The target was a DUF559 domain-containing protein from Sphingomonadales.

Target sequence: MSLPEVLLRQELRKKAAGARFRRQHPMGPYILDFYCAEAKLVIEVDGISHDMGDRAERDEARDAWLKEQGLKVHRISAKDVLRDPVAVADSIRRLCEERG

Starting minibinder sequence: GLSEAELRRAHRQFEAVFGTLDELDEPDPSEEDAELRRNAYRIVAGASPETRRYFRERYEQLERQIIREFEPSPEVRASMRRFRRKLRRLLRQ

Predicted structure:
């Protein structure tokens, strides 16, 4: 996991009667950054980019496949997490509440 | 040094170790989290001196990059310092 993902995970695991998030969750041919089954929500952190072969074209196919599974994909920038991980986690919890 | 293939493997291992670092001393992990911790400990225990040096140097490079490029909050910078300390401690074992 990248540093933004670790910081976000720290805030998401602070459960206050919110939905449970699983990290690095395998689903089909993919590994999801964060997954909430109750809300059918996938959180993907667009990070500090690296050319390790999993970029834009794979993202489009990945998103289409996840949508076919009934999942919503919500992308978050690493910059937003690094500036205020608490606010990002709060917005994610609100998304889960809307969907749950 | 490390070959290109060895560097790619060391990088994947770094991400696995780093991803569990902050939680290593938290109580009552889920079984999923406990397995990630065991894997991180296995990686460190089997790491060559070159791979351990890569882990330290990679984190320091990441820290400098994030501070310069993203200007993280004081709270995030404090977390980054805590992660560095925990990593150094883990690698001394």
């Amino acid at each position: 996991m990248s540093l933004p993902e670790v910081l976000l995970r720290q805030e998401l695991r602070k459960k206050a009667a919110g939905a449970r998030f699983r990290r690095q969750h395998p689903m089909g041919p993919y590994i999801l950054d964060f997954y909430c089954a109750e809300a059918k929500l996938v959180i993907e952190v667009d990070g500090i980019s690296h050319d390790m072969g999993d970029r834009a074209e794979r993202d489009e196919a990945r998103d289409a496949w996840l949508k076919e599974q009934g999942l919503k994909v919500h992308r978050i920038s690493a910059k937003d997490v690094l500036r205020d991980p608490v606010a990002v986690a709060d917005s994610i919890r609100r998304l889960c509440e809307e969907r749950g | 040094g490390l070959s290109e293939a060895e560097l790619r493997r060391a990088h994947r291992q770094f991400e696995a170790v780093f991803g569990t670092l902050d939680e290593l001393d938290e109580p009552d992990p889920s079984e999923e989290d406990a397995e990630l911790r065991r894997n991180a400990y296995r990686i460190v225990a089997g790491a060559s001196p070159e791979t351990r040096r890569y882990f330290r140097e990679r984190y320091e490079q990441l820290e400098r990059q994030i501070i310069r490029e993203f200007e993280p909050s004081p709270e995030v910078r404090a977390s980054m310092r805590r992660f560095r300390r925990k990593l150094r401690r883990l690698l001394r074992q």

Nothing here was measured: the structures were computed, and every statement about binding was inferred from them.

The first step was Glu26→His, in a binder loop where the glutamate only grazed the target's Arg13. The substitution was predicted to impair binding and was dropped. The variant could not be placed reliably on the target, so its contacts were unknown. Even a glancing acidic side chain may have helped through its attraction to the positively charged arginine.

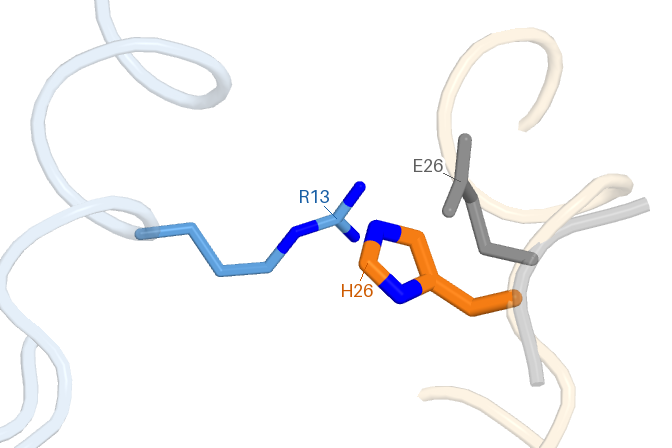
Glu26→His beside target Arg13, with the old side chain in gray, the new one in orange and target residues in blue. Here and below, any dashes link polar atoms that lie close in one sampled model; the text follows the consensus of the predictions, so the two can differ.

Glu15→Arg altered a residue in the binder's first helix whose backbone formed a hydrogen bond with the backbone of target Met1. Predicted binding diminished, and no trustworthy model of the complex emerged. A backbone bond needs no particular side chain, so that contact did not explain the result, although added positive charge may have suited this arginine-rich site poorly.

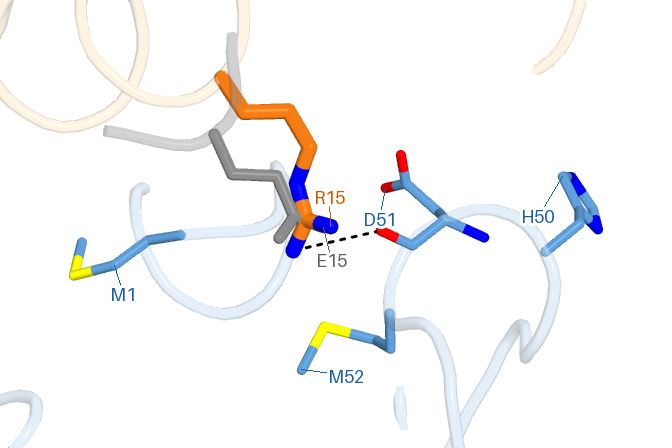
Glu15→Arg with target Met1, His50, Asp51 and Met52.

Further along the same helix came Gly19→Trp, at a glycine whose backbone was hydrogen-bonded to target Arg23. This step was predicted to impair binding severely, and it left the binder's position uncertain. Glycine lets a backbone approach its partner closely, and there was probably too little room for tryptophan's large ring system.

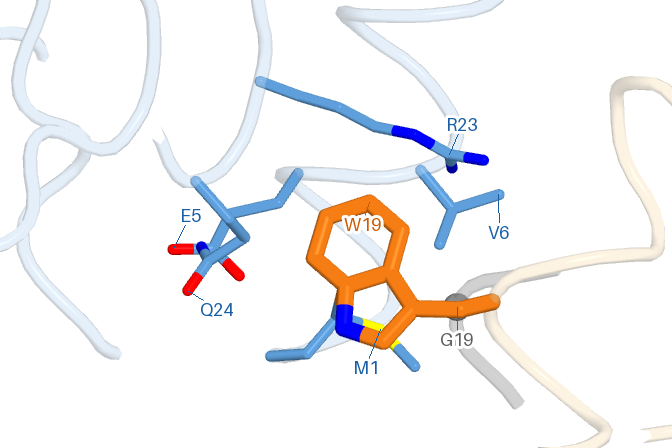
Gly19→Trp among target Met1, Glu5, Val6, Arg23 and Gln24.

In the binder's second helix, Asp33→Ile replaced an aspartate that formed salt bridges with target Arg9 and Arg23. Binding was predicted to diminish sharply. No dependable bound arrangement was found, but isoleucine cannot pair with a charge, and the likely cost was leaving those arginines beside a hydrocarbon in place of an acid.

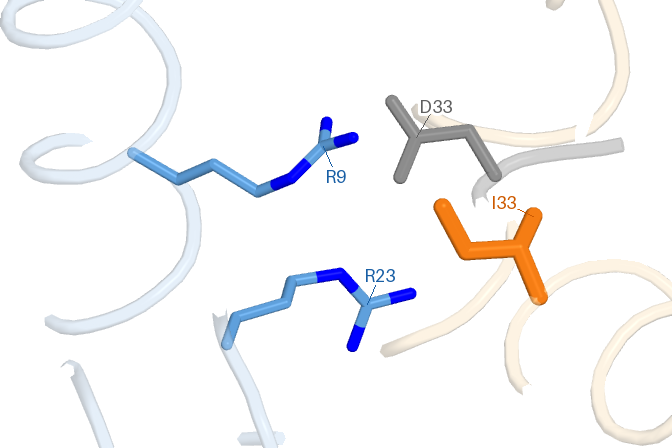
Asp33→Ile with target Arg9 and Arg23.

The next step combined Phe18→Tyr/Glu23→Ser. Phe18, in the binder's first helix, rested against target Ser2, Leu3 and Val6, while Glu23, in the following loop, made salt bridges with target Arg9, Arg13 and Arg23. Together the substitutions were predicted to impair binding, and the new contacts could not be established. A hydroxyl added at a largely nonpolar patch, the loss of a negative charge, or both could have been responsible.

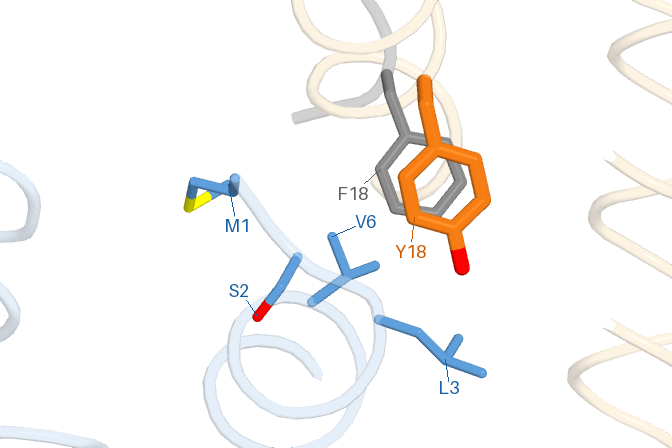
The Phe18→Tyr substitution with target Met1, Ser2, Leu3 and Val6.

Phe83→Val changed the binder's fourth helix, where the aromatic ring lay against target Leu3, Val6, Leu7 and Gln10. The prediction was for greatly diminished binding, with no well-defined placement on the target. Valine is also hydrophobic, but it was probably too short to cover the stretch of target helix that the ring had spanned.

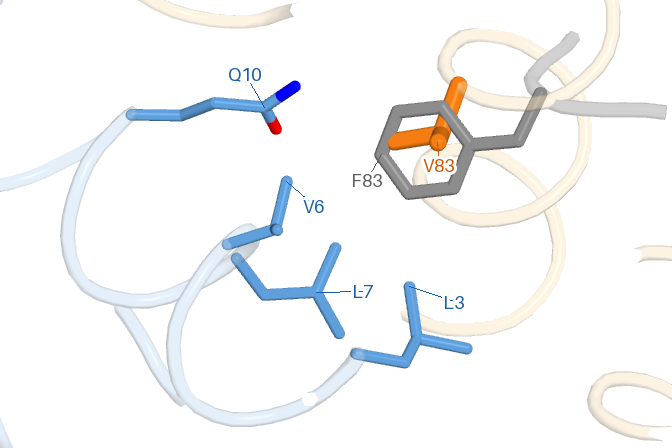
Phe83→Val facing target Leu3, Val6, Leu7 and Gln10.

Phe18→Gln/Glu23→Tyr revisited the binder's ring beside target Ser2, Leu3 and Val6 and its acid paired with target Arg9, Arg13 and Arg23. This combination was predicted to impair binding heavily, and the complex could not be modelled with confidence. It made a nonpolar side chain polar and traded a charge for a bulky ring. Both were plausible costs, but their shares could not be separated.

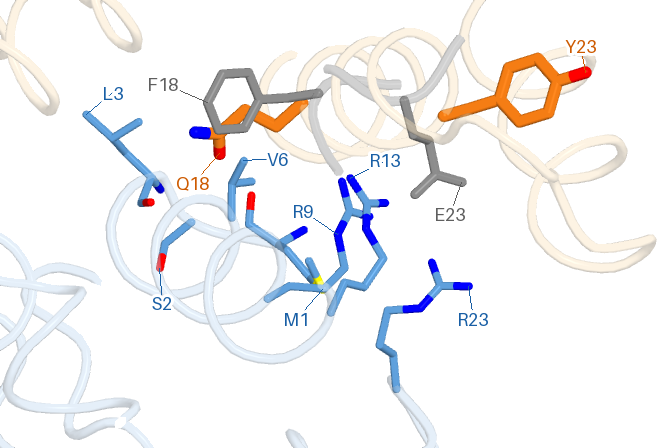
Phe18→Gln/Glu23→Tyr with target residues including Ser2, Leu3, Val6, Arg9, Arg13 and Arg23.

With Val76→Ile, a side chain in the binder's fourth helix grew by one carbon. The valine had nestled against target Leu7 and Pro85. The substitution was predicted to diminish binding, and where the isoleucine would sit remained unclear. Because the two residues are chemically so alike, a snug fit with little spare room was the likeliest explanation.

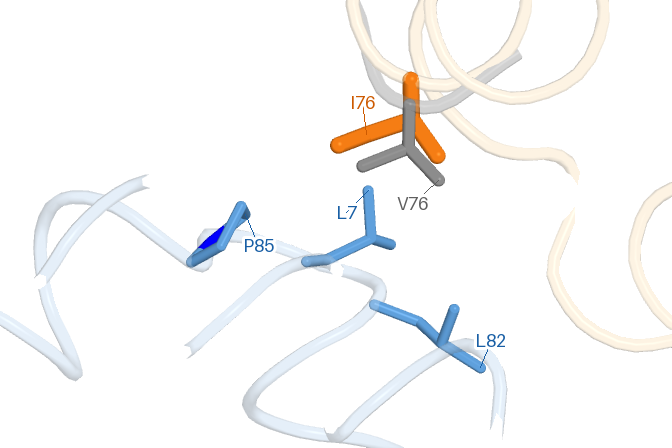
Val76→Ile near target Leu7, Leu82 and Pro85.

Phe70→Lys replaced a ring in the binder's third helix that contacted target Ile48, Lys79 and Leu82. Binding was predicted to be badly impaired, and the variant had no reliable docked position. The lysine presumably gave up nonpolar contact with the target's isoleucine and leucine while bringing a like charge close to its Lys79.

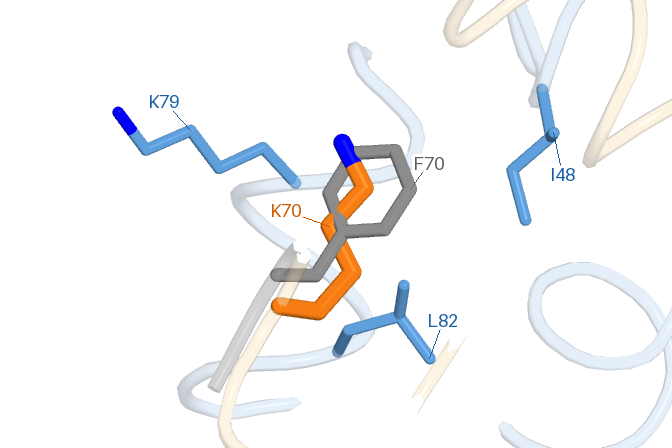
Phe70→Lys with target Ile48, Lys79 and Leu82, the variant overlaid on the earlier design's pose.

In the nearby binder loop, Pro72→Glu changed a residue that made only faint contact with target Leu82. The step was predicted to diminish binding greatly, so the starting sequence remained the best design so far. No convincing complex was obtained, and so slight a contact did not account for the loss. Proline's rigidity may have helped to position the third and fourth helices.

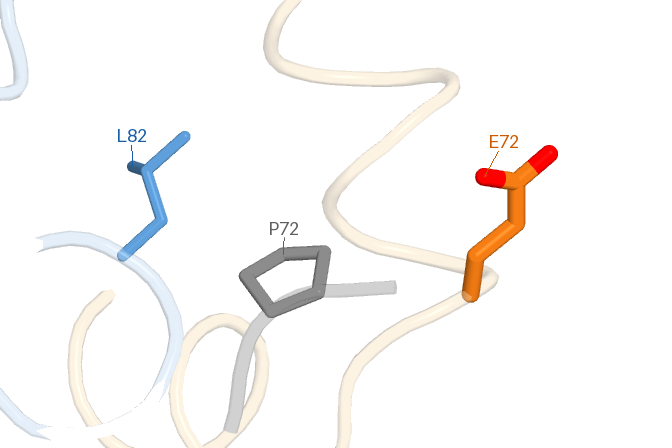
Pro72→Glu beside target Leu82, the variant superimposed on the earlier design's pose.

Leu36→Tyr fell in the binder's second helix, where the leucine leaned on target Arg23. It was predicted to improve binding, and the variant became the best design so far. The tyrosine lay against the same arginine, so the gain involved no new partner. A flat aromatic ring with a polar tip may simply have matched arginine's long chain and planar charged group better.

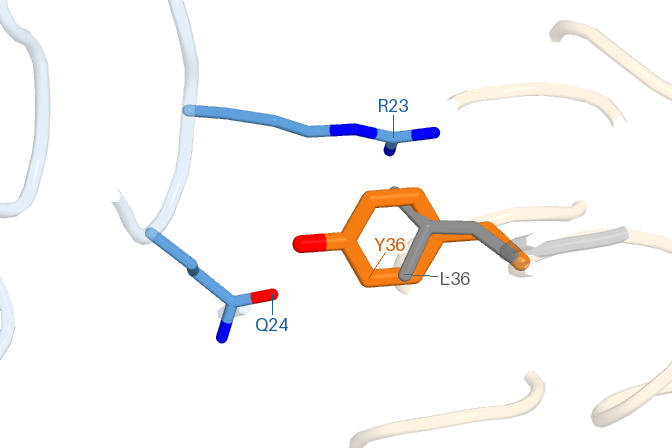
Leu36→Tyr with target Arg23 and Gln24.

Ile66→Val/Arg82→Ile was then made on the design carrying Tyr36. Binder Ile66, in the third helix, touched target Leu3, Ile48 and Leu82, whereas binder Arg82, in the fourth, just brushed target Gln10. The pair was predicted to boost binding, and both substitutions were carried forward.

Val66 kept contact with target Leu3 and Leu82, and the new Ile82 had no lasting contact with the target. Elsewhere, binder Asp22 lost its hydrogen bond to target Gln10 but gained contact with target Val6 and a salt bridge with target Arg9. The smaller valine may have let the binder settle differently, or removing an arginine may have eased repulsion from a positive surface. Neither substitution was tested alone.

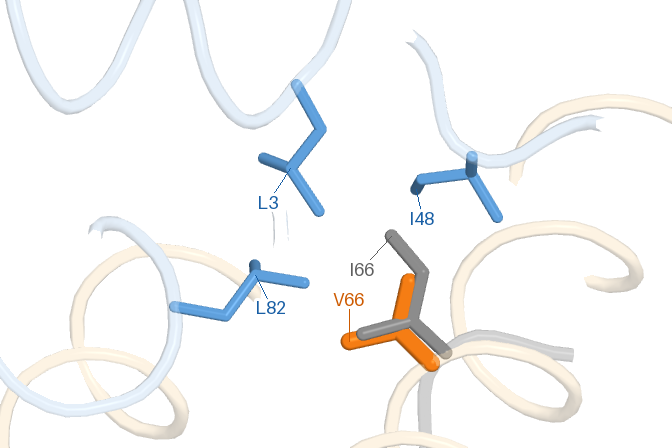
The Ile66→Val substitution with target Leu3, Ile48 and Leu82.

Tyr36→Asp put an acid where the binder's ring had lain along target Arg23. Relative to the best design so far, it was predicted to impair binding, and tyrosine was retained.

The aspartate still touched Arg23 and added a salt bridge to it. Target Arg13 gained a contact with binder Glu23 and a salt bridge with binder Asp33, but lost one with binder Glu26. Binder Ser79 gained a hydrogen bond to target Gln10, while a backbone hydrogen bond between binder Ser73 and target Leu82 disappeared. The ring's broad surface and the lost contacts may have been worth more than the new charge pairs.

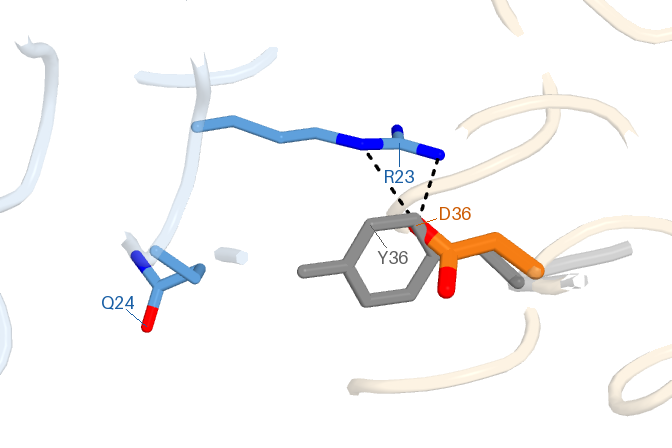
Tyr36→Asp with target Arg23 and Gln24.

Phe83→His exchanged one ring for another at a binder position that now contacted target Leu3, Val6 and Leu7. Predicted binding diminished steeply. The histidine only skimmed target Val6, Leu7 and Gln10. Binder Phe18 also lost contact with target Ser2, and binder Asp22 lost its contact with target Val6 and its salt bridge with target Arg9. Taken with the earlier valine, this suggested that position 83 needed both size and hydrophobicity.

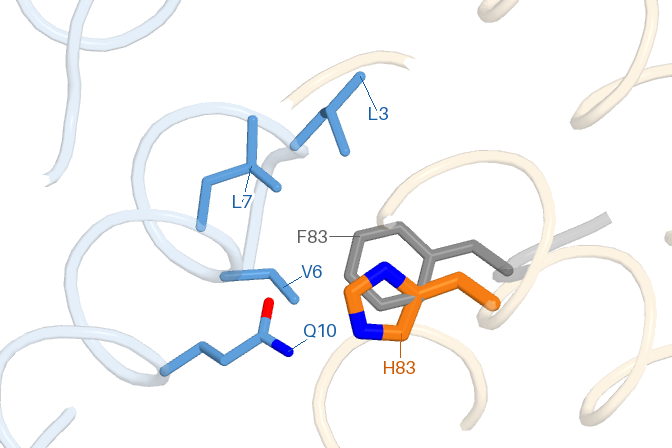
Phe83→His facing target Leu3, Val6, Leu7 and Gln10.

Val66→Leu/Ser79→Phe enlarged two binder residues. The valine sat against target Leu3 and Leu82, and the serine, in the fourth helix, lightly touched target Leu7 and Gln10. This step was predicted to impair binding severely and gave no credible bound structure. Crowding between closely fitted helices was a reasonable inference, though either substitution could have caused it.

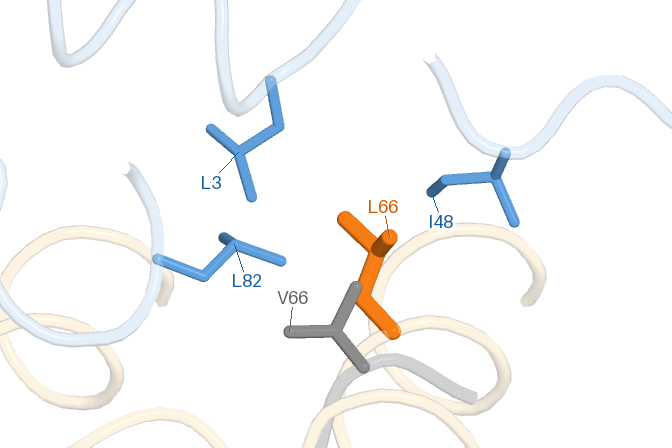
The Val66→Leu substitution with target Leu3, Ile48 and Leu82.

Asp33→Tyr returned to the binder aspartate that bridged target Arg9 and Arg23. It was predicted to diminish binding by a wide margin, and the aspartate stayed. The tyrosine made no salt bridges and scarcely reached Arg23. Since isoleucine had also fared very poorly here, the position appeared to depend on negative charge, which neither an aliphatic nor an aromatic side chain could supply.

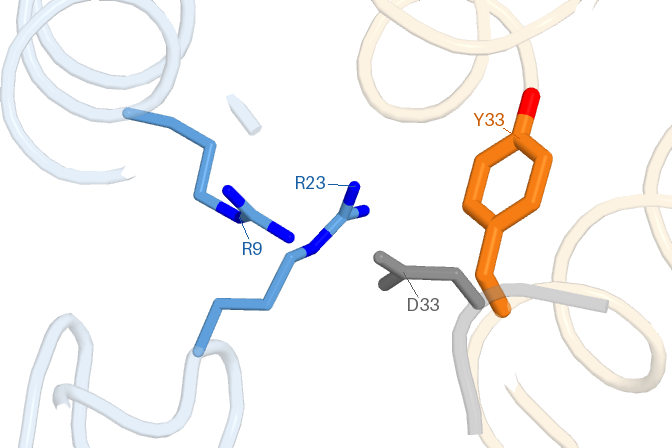
Asp33→Tyr with target Arg9 and Arg23.

Phe18→Leu changed, on its own, the binder ring that contacted target Ser2, Leu3 and Val6. Binding was predicted to improve, making this the best design so far. Of those partners the leucine kept only Leu3. Binder Leu62 took over from Val66 in touching that same target residue, and binder Ser79 gained a hydrogen bond to target Gln10. A smaller side chain that was still nonpolar may have allowed the surrounding helices to seat better.

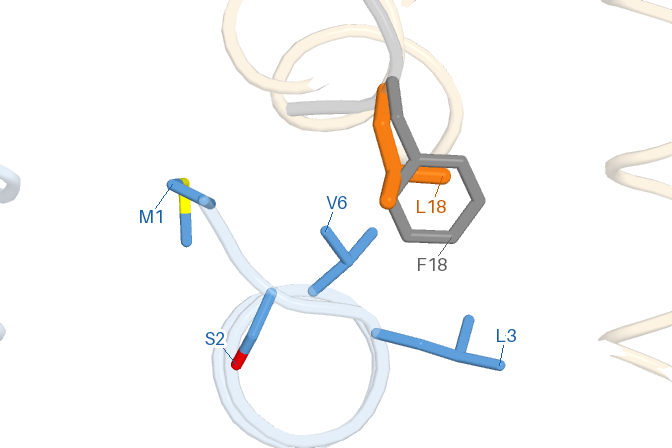
Phe18→Leu with target Met1, Ser2, Leu3 and Val6.

Glu75→Phe replaced a residue in the binder's fourth helix that had no persistent contact with the target. Predicted binding was essentially unchanged, and the substitution was not kept. The ring did reach target Glu11 and Pro85, but contact at this apparent edge of the interface may have added too little to matter, or been offset by the lost charge.

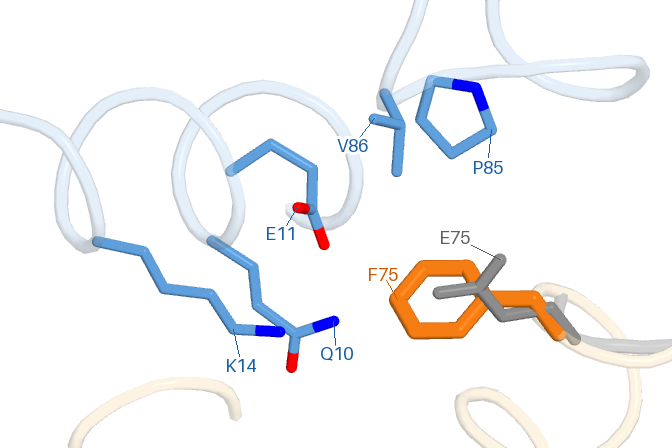
Glu75→Phe near target Gln10, Glu11, Lys14, Pro85 and Val86.

The best design overall carried Phe18→Leu/Leu36→Tyr/Ile66→Val/Arg82→Ile. Together these substitutions were predicted to boost binding greatly over the starting design, and the interface was modelled with confidence.

Final minibinder sequence: GLSEAELRRAHRQFEAVLGTLDELDEPDPSEEDAEYRRNAYRIVAGASPETRRYFRERYEQLERQVIREFEPSPEVRASMRIFRRKLRRLLRQ

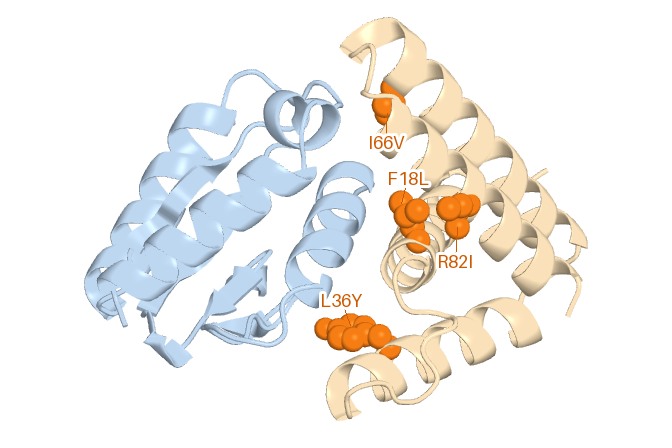
The whole final complex, with the target in pale blue, the binder in pale orange and the side chains that differ from the start as orange spheres.

The predictions favored a binder that met the target's arginines with acids. In the final model, binder Asp33 paired with target Arg9 and Arg23, binder Asp22 with target Arg9 and Arg13, and binder Glu26 with target Arg13, which binder Glu23 also touched. At binder position 36, however, tyrosine was preferred to both leucine and aspartate, and it ended up lying along target Arg23 and hydrogen-bonding to its backbone. Further hydrogen bonds ran from the backbones of binder Glu15 and Gly19 to target Met1 and Arg23, respectively, and from binder Ser79 to target Gln10.

On the target's nonpolar surface, the predictions favored hydrophobic side chains of closely matched size. Large rings suited binder position 83, over target Leu3, Val6 and Leu7, and binder position 70, against target Ile48 and Leu82. Leucine suited binder position 18 and valine position 76, with binder Leu62 and Met80 adding cover for target Leu3. The binder's Val66 and Ile82 were supported only as a pair.

The changes to avoid, by these predictions, were removing the acid at binder position 26 or 33, introducing positive charge at 15 or 70, adding bulk at 19 or 76 or at 66 and 79 together, making position 83 smaller or more polar, and exchanging the loop's Pro72 for glutamate.